Designing a minibinder against a Winogradskyella SH3b domain-containing protein

The target is the SH3b domain-containing protein from Winogradskyella sp. J14-2, possibly a single domain of it: MFNSLLAQQNDNQDCEFKPFEVYINDTDIYSNLRDAPNGDIVFKINNKLSDNSVLTVIGYKNGWFKVNEINGIYYNFTLSDVEVWIHQSIVDTAFTYSTDLLDKPKGKKVVTIPQETTGGFSILDMHCNWIKLKTKDGTGWVPSEKLCGSPVTTCP

The starting binder: NDKEKHHKSKRRYAIFQQFAEAAAEQLEAYDDDNNGDDGDSDDDEIKLAQQLIEILEFLAQRYNSPIAKIALKALKQFLKENGDDFEDDDR

This is the structural model for those sequences.
């Protein structure tokens, strides 16, 4: 199985995806996992029983993340050879270090997010290993390598 | 279209099977630790069982799965036997 570890200059569809982590931040009691982008519900995470479950993202399509690991305080699910998807609007991400947001992948700096900024960044779009984030300080693109899936800064 | 429905049903069943198997394995791991050591992990086991019940109820209803219904009954019995104050008030 291939991992998208290489940073690409390529702006086209051939770039490899690099897995990263997100966490559930949903105002509903249940966060739905589906069998396809905008597909049928196959699993419901009860947010009252498990705070901020962390998911490992291995794919993206039209606002939906494909995940293969779902980790909560009381459970760990690892999926293989199946497709499970979650909508980007109910997951957020975070940084552990000061990070520049760019106006496009490999573009120019729009704003620097200070190191003391906690998580809660909404995910608006993705291209290859670049993710477009909305933060209180601005909107822009970062490499997925800068992200941490937990609201707590214990990531490397 | 009928082939697409059967393909989707098999895919969903495979997803259900992985969730159910992973949850059962984690529940057994908690039970083994409890038998060998301190009993203070009962709360985590109960919370995992509650999560499993919700998964299995959804999947059993959605896919009309006899295996899921049998597992659900055993899991609810497990919660009852372990002195769980978790009761279905909706009886």
């Amino acid at each position: 199985m291939f991992n998208s570890l290489l940073a690409q200059q390529n702006d086209n569809q051939d770039c490899e995806f690099k897995p990263f982590e997100v966490y559930i931040n949903d105002t509903d009691i249940y966060s739905n996992l589906r069998d396809a982008p905008n597909g049928d519900i196959v699993f419901k995470i009860n947010n009252k029983l498990s705070d901020n479950s962390v998911l490992t993202v291995i794919g993206y399509k039209n606002g939906w993340f494909k995940v293969n690991e779902i980790n909560g305080i009381y459970y760990n699910f690892t999926l293989s050879d199946v497709e499970v998807w979650i909508h980007q609007s109910i997951v957020d991400t975070a940084f552990t270090y000061s990070t520049d947001l760019l106006d496009k992948p490999k573009g120019k700096k729009v704003v620097t997010i200070p190191q003391e900024t906690t998580g809660g960044f909404s995910i608006l779009d993705m291209h290859c290993n670049w993710i477009k984030l909305k933060t209180k300080d601005g909107t822009g693109w970062v490499p997925s390598e800068k992200l941490c899936g937990s609201p707590v800064t214990t990531c490397p | 279209n009928d082939k697409e429905k059967h393909h989707k049903s098999k895919r969903r069943y495979a997803i259900f099977q992985q969730f159910a198997e992973a949850a059962a394995e984690q529940l057994e791991a908690y039970d083994d630790d409890n038998n060998g050591d301190d009993g203070d992990s009962d709360d985590d086991e109960i919370k995992l069982a509650q999560q499993l019940i919700e998964i299995l109820e959804f999947l059993a209803q959605r896919y009309n799965s006899p295996i899921a219904k049998i597992a659900l009954k055993a899991l609810k019995q497990f919660l009852k036997e372990n002195g769980d104050d978790f009761e279905d008030d909706d009886r």

All structures and binding changes here are computed predictions, not laboratory measurements.

The starting binder is the first incumbent, and it has no reliable placement on the target, so its contacts are unknown. How do its edits Q18I in helix 1 and E54D in helix 2 look for binding? Poor; predicted binding deteriorates. This candidate cannot be placed either, which leaves the loss unexplained.

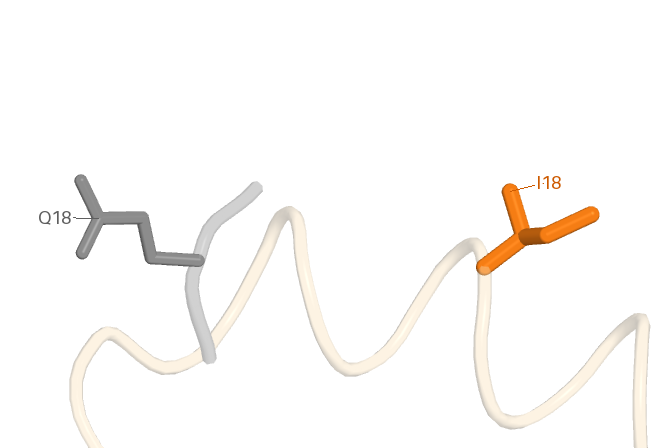
Q18I, with the old binder laid onto the new pose, the old side chain gray and the new orange; target residues, otherwise blue, are too distant to appear. The close-ups each come from a single predicted structure, whose polar contacts are dashed; the text follows the consensus of the predictions, so the two can differ.

Would one expect a candidate with F19Y in helix 1 and L48A in helix 2 to bind less well than the incumbent in the modelled complex? Yes, weaker binding is predicted. Adding a hydroxyl and trimming a leucine both reduce hydrophobic character, which may matter, but there are no dependable contacts to check.

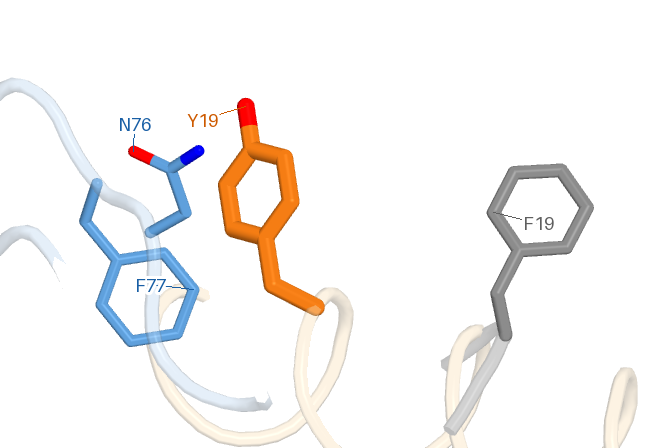
F19Y with target N76 and F77, the old binder laid onto the new pose.

Would a candidate with I15H and A22W in helix 1, plus F58L in helix 2, be expected to bind less well than the incumbent? Yes, less well, according to the prediction. Its position remains uncertain, and the effects of the polar histidine, bulky tryptophan and smaller leucine cannot be separated.

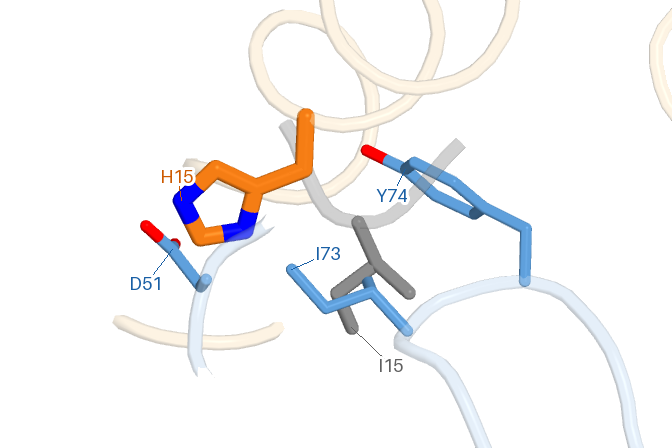
I15H with target D51, I73 and Y74, the old binder laid onto the new pose.

Do E54K and I55P in helix 2, with Y63F in a loop, bring about stronger computed binding? No, predicted binding weakens. No trustworthy interface emerges. Proline may disrupt the helix, although the charge reversal beside it could also contribute.

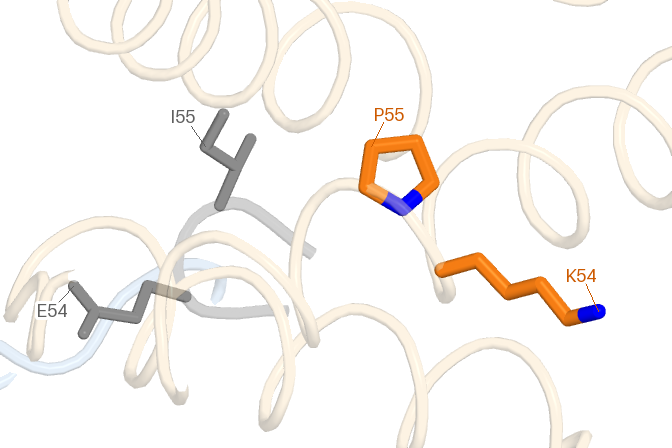
E54K and I55P, the old binder laid onto the new pose, with no target residue near enough to draw.

What's the likely effect of F19D, A23R and Y30L, all in the binder's helix 1? Likely a loss in binding. Putting charges in place of two nonpolar side chains could spoil a packing surface, though that is conjecture while the binder's position is unresolved.

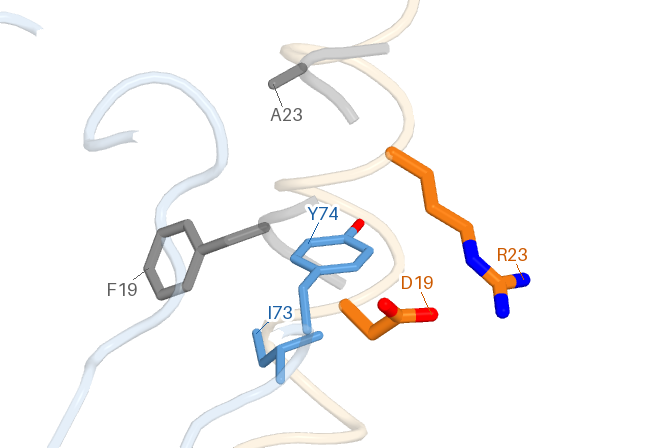
F19D and A23R with target I73 and Y74, the old binder laid onto the new pose.

How do Q51L and E54M, a turn apart in helix 2, look for binding? Unremarkable, with predicted binding about unchanged. This extra hydrophobic surface is apparently not enough to settle the binder on the target, and the starting design remains the incumbent.

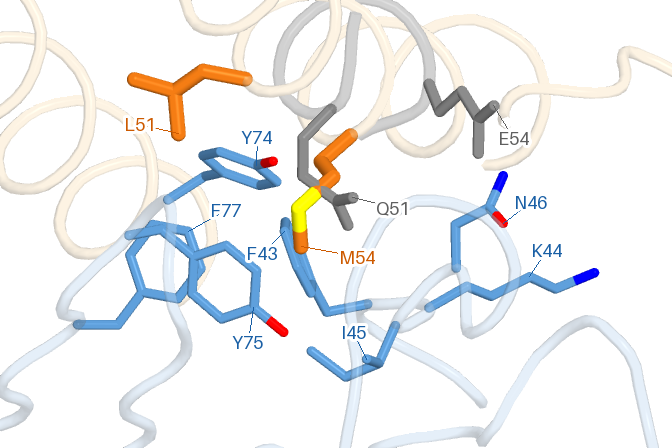
E54M and Q51L with target F43, K44, I45, N46, Y74, Y75 and F77.

Would weaker binding be expected from F19G in helix 1 and K47R in helix 2? Yes, a loss is predicted, again without a reliable placement. Arginine keeps the positive charge, whereas glycine removes a ring and tends to loosen helices. Every candidate so far that replaces binder F19 fares worse, which suggests the phenylalanine is useful, though it is never edited alone.

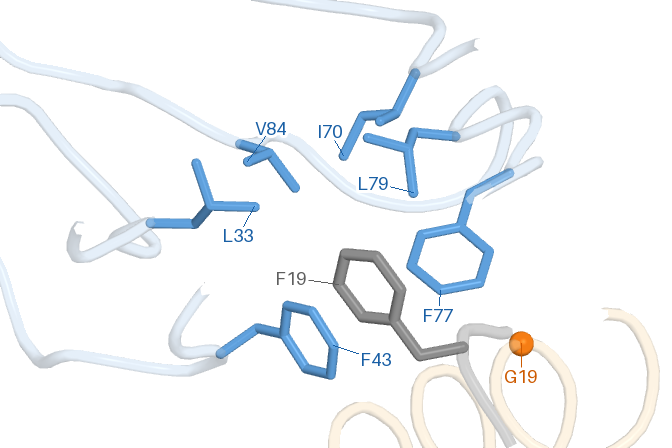
F19G with target L33, F43, I70, F77, L79 and V84.

Would a candidate with L48F and E54K, both in helix 2, be expected to bind less well than the incumbent? Yes, it is predicted to. The modelled complex is too uncertain to show whether the added ring or the reversed charge is responsible.

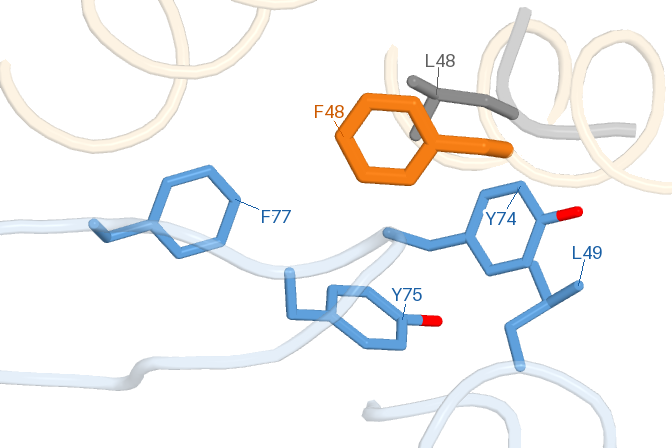
L48F with target L49, Y74, Y75 and F77, the old binder laid onto the new pose.

Do R12M in helix 1, D43E in helix 2 and N64P in a loop bring about stronger computed binding than the incumbent's? Yes, far stronger binding is predicted, and all three edits pass into the new incumbent.

The binder now takes a definite position, with its M12 resting against target V42. Methionine's flexible, nonpolar chain plausibly suits that valine better than a charged arginine does. Binder E43 and P64 make no consistent contact with the target, but they could influence the binder's shape, with proline perhaps stiffening the loop. The gain therefore belongs to the three edits together.

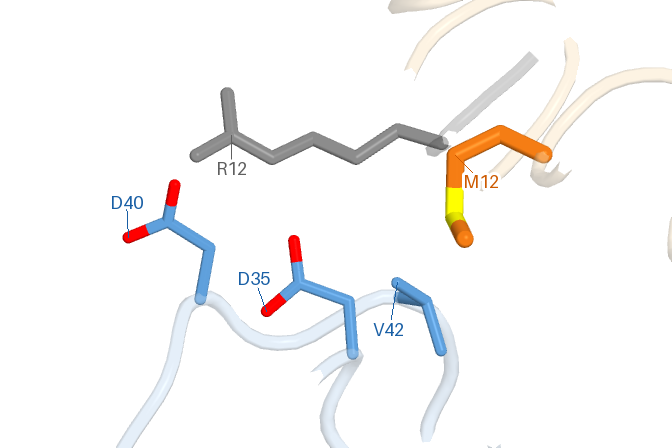
R12M with target D35, D40 and V42.

In this incumbent, A23 in helix 1 has no lasting contact with the target, while D44 in helix 2 lies against target I73 and Y74. What's the likely effect of A23L and D44S? Likely a large loss in binding. The binder's placement becomes uncertain again. Serine may fail to hold the contact with target Y74, or leucine may need more room than the alanine leaves.

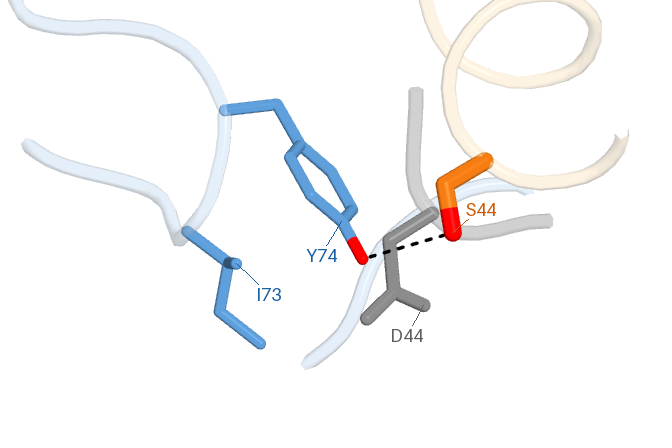
D44S with target I73 and Y74.

Binder Q18 in helix 1 hydrogen-bonds to the backbone of target T78 and touches L79, while binder F58 in helix 2 lies along target I41, V42, F43 and K44. How do Q18I and F58L look for binding? Very poor; predicted binding deteriorates sharply, and no dependable contacts remain. Isoleucine's side chain cannot form glutamine's hydrogen bond, which is one plausible cause, but this pairing cannot apportion the loss.

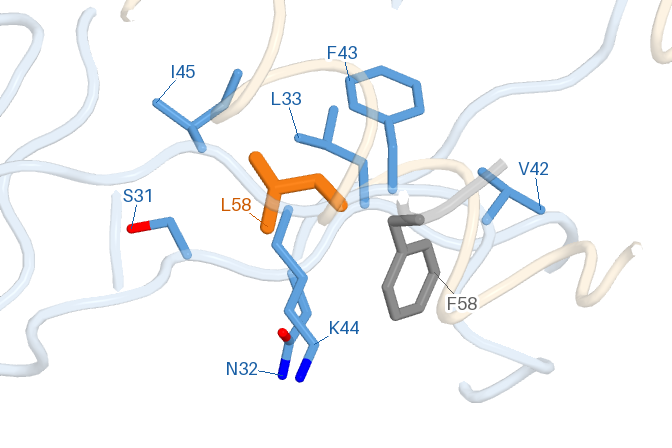
F58L with target residues including V42, F43 and K44, the candidate laid onto the incumbent's pose.

Binder R11 in helix 1 touches target V82, binder Q18 meets target T78 and L79, and binder Q50 in helix 2 touches target L49. Would weaker binding be expected from R11H, Q18I and Q50R? Yes, much weaker binding is predicted. The candidate has no settled position. Q18I recurs among the losses, strengthening the suspicion that the glutamine's amide matters, although the other edits may share the blame.

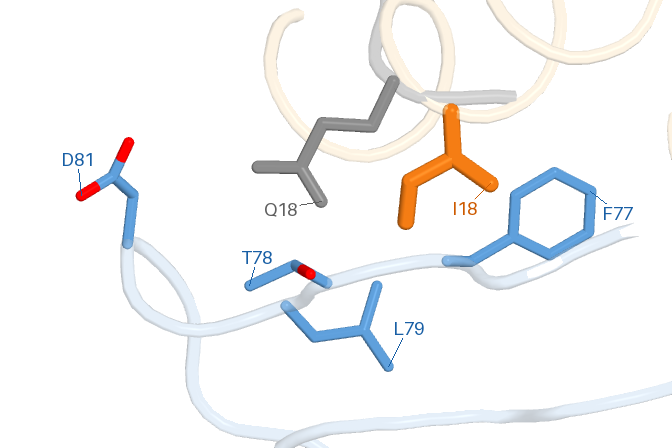
Q18I with target F77, T78, L79 and D81, the candidate laid onto the incumbent's pose.

In helix 2, binder Q51 sits against target I45, N46 and L49 and hydrogen-bonds to the backbone of N46, while binder F58 covers target I41 through K44. Would a candidate with Q51I and F58L be expected to bind less well than the incumbent? No, it is predicted to bind far better, and it becomes the incumbent with both edits.

The binder shifts on the target. Its I51 nestles among target L49, Y74 and Y75, and its L58 touches target F43 and K44. In helix 1, M12 gains contact with target D35 and D40, and I15 with target D35. Meanwhile binder I15 leaves target F43, binder L48 leaves target Y75, and binder Q50 leaves target L49.

Burying isoleucine among a leucine and two tyrosines may more than repay the lost hydrogen bond, and the smaller residue at 58 may permit the shift. Neither edit is tested alone, but F58L, present in two earlier losses, is evidently acceptable in this setting.

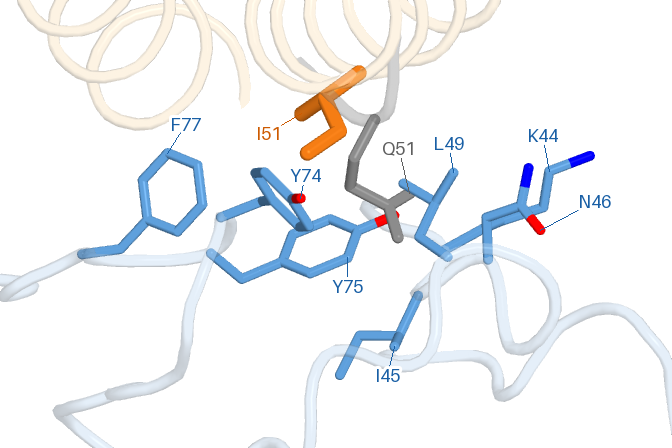
Q51I with target K44, I45, N46, L49, Y74, Y75 and F77.

In helix 1, binder K8 forms salt bridges with target D35 and D40, and binder I15 fits against target D35, V42, V82 and V84. In helix 2, K47 touches target L49 and Y74. Do K8R, I15V and K47A bring about stronger computed binding? No, predicted binding weakens.

Binder R8 keeps both salt bridges, but V15 no longer reaches target D35 and A47 no longer reaches target L49. Binder Q50 picks up target L49, and binder L58 picks up target I41. The two shortened side chains probably leave looser packing than these new contacts can make up for.

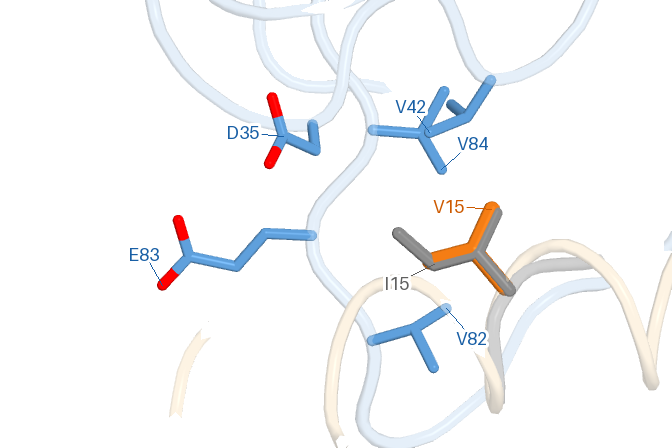
I15V with target D35, V42, V82, E83 and V84.

The incumbent's I15 touches target D35 and the valine cluster, while its D84, in a loop, has no regular target partner. What's the likely effect of I15V with D84Q? Likely a large loss in binding. Binder V15 again keeps the valines and loses target D35, and Q84 finds no regular partner either. Isoleucine's extra carbon may help fill the site, but the contacts do not explain why this loss exceeds the previous one.

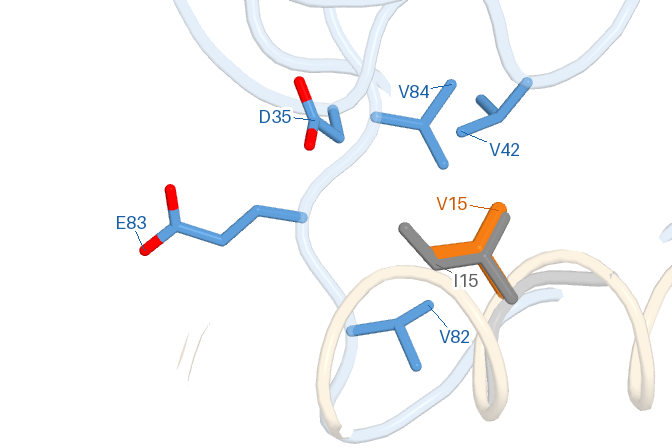
I15V beside target D35, V42, V82, E83 and V84.

Along from I15 and its valine cluster, binder Q18 now touches target L79 and V82 and hydrogen-bonds to the backbone of S80. Binder E54, in helix 2, leans on target Y30 and hydrogen-bonds to it and to N46. How do I15V, Q18S and E54K look for binding? Very poor; predicted binding falls steeply, and the binder can no longer be placed with confidence. Serine may be too short to reach the target's backbone, and lysine cannot accept hydrogen bonds as glutamate does. Either could compound any cost of the valine.

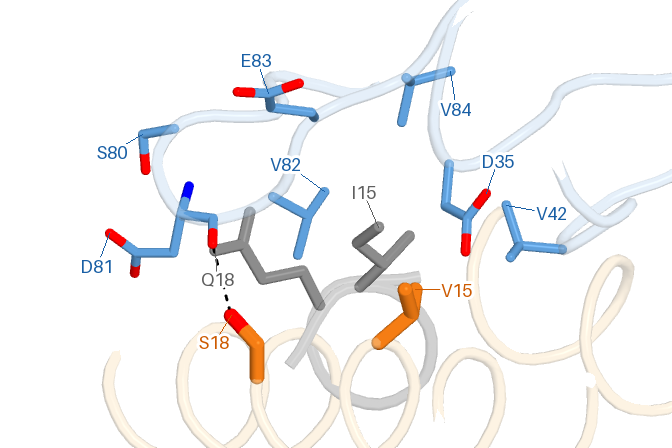
I15V and Q18S with target D35, V42, S80, D81, V82, E83 and V84.

Binder A22 in helix 1 touches target F77. In helix 2, D44 rests on and hydrogen-bonds to target Y74, and E54 bonds to target Y30 and N46. Would weaker binding be expected from A22L, D44P and E54F? Yes, far weaker binding is predicted, with no reliable interface left. Proline and phenylalanine lack the acids' hydrogen-bonding groups, and leucine may crowd target F77, so any of the edits could be responsible.

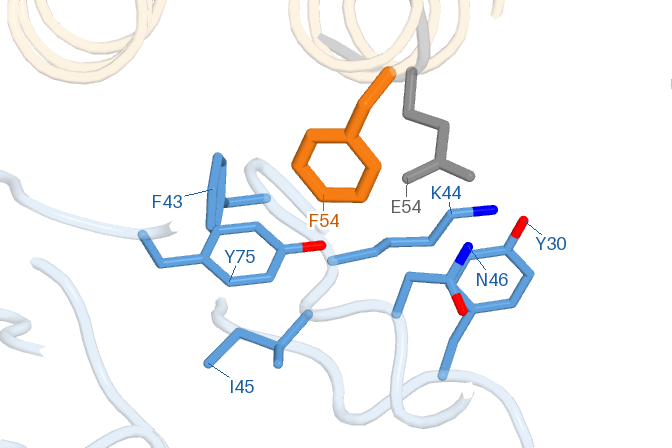
E54F with target Y30, F43, K44, I45, N46 and Y75, the candidate laid onto the incumbent's pose.

Which design is best overall? It is the one carrying R12M, D43E, Q51I, F58L and N64P, which has a confidently modelled interface and is predicted to bind far better than the start: NDKEKHHKSKRMYAIFQQFAEAAAEQLEAYDDDNNGDDGDSDEDEIKLAQILIEILELLAQRYPSPIAKIALKALKQFLKENGDDFEDDDR

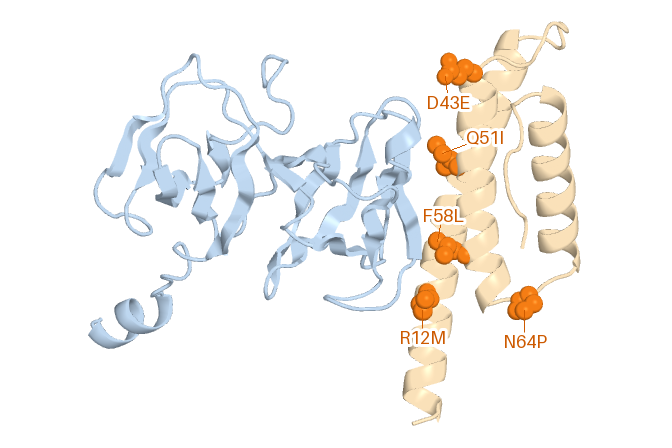
The whole final complex, with the target pale blue, the binder pale orange and the side chains that differ from the start as orange spheres.

What does this target want from a binder? The predictions favor two helices presenting a hydrophobic face. On helix 1, M12, I15 and F16 cover target V42, with I15 also reaching target V82 and V84. Binder F19 sits among target F43, I70, F77 and L79, while the small binder residues A22 and A23 meet target F77. On helix 2, K47, L48 and I51 share the patch formed by target L49, Y74 and Y75, and the aliphatic I55 and L58 lie against target F43.

Around that face, the favored design has matched polar partners. Positive binder residues K8 and R62 pair with target D40, and K8 also with target D35. The binder's glutamines Q18 and Q26 bond to the target backbone at S80 and Y74 respectively. Its acidic D44 bonds to target Y74, and its E54 to target Y30 and N46.

The predictions argue against shortening binder I15, replacing F19, enlarging A22 or A23, putting proline in helix 2, or giving up the hydrogen-bonding side chains of Q18, D44 and E54. Because every candidate combines edits, each of these preferences is an inference.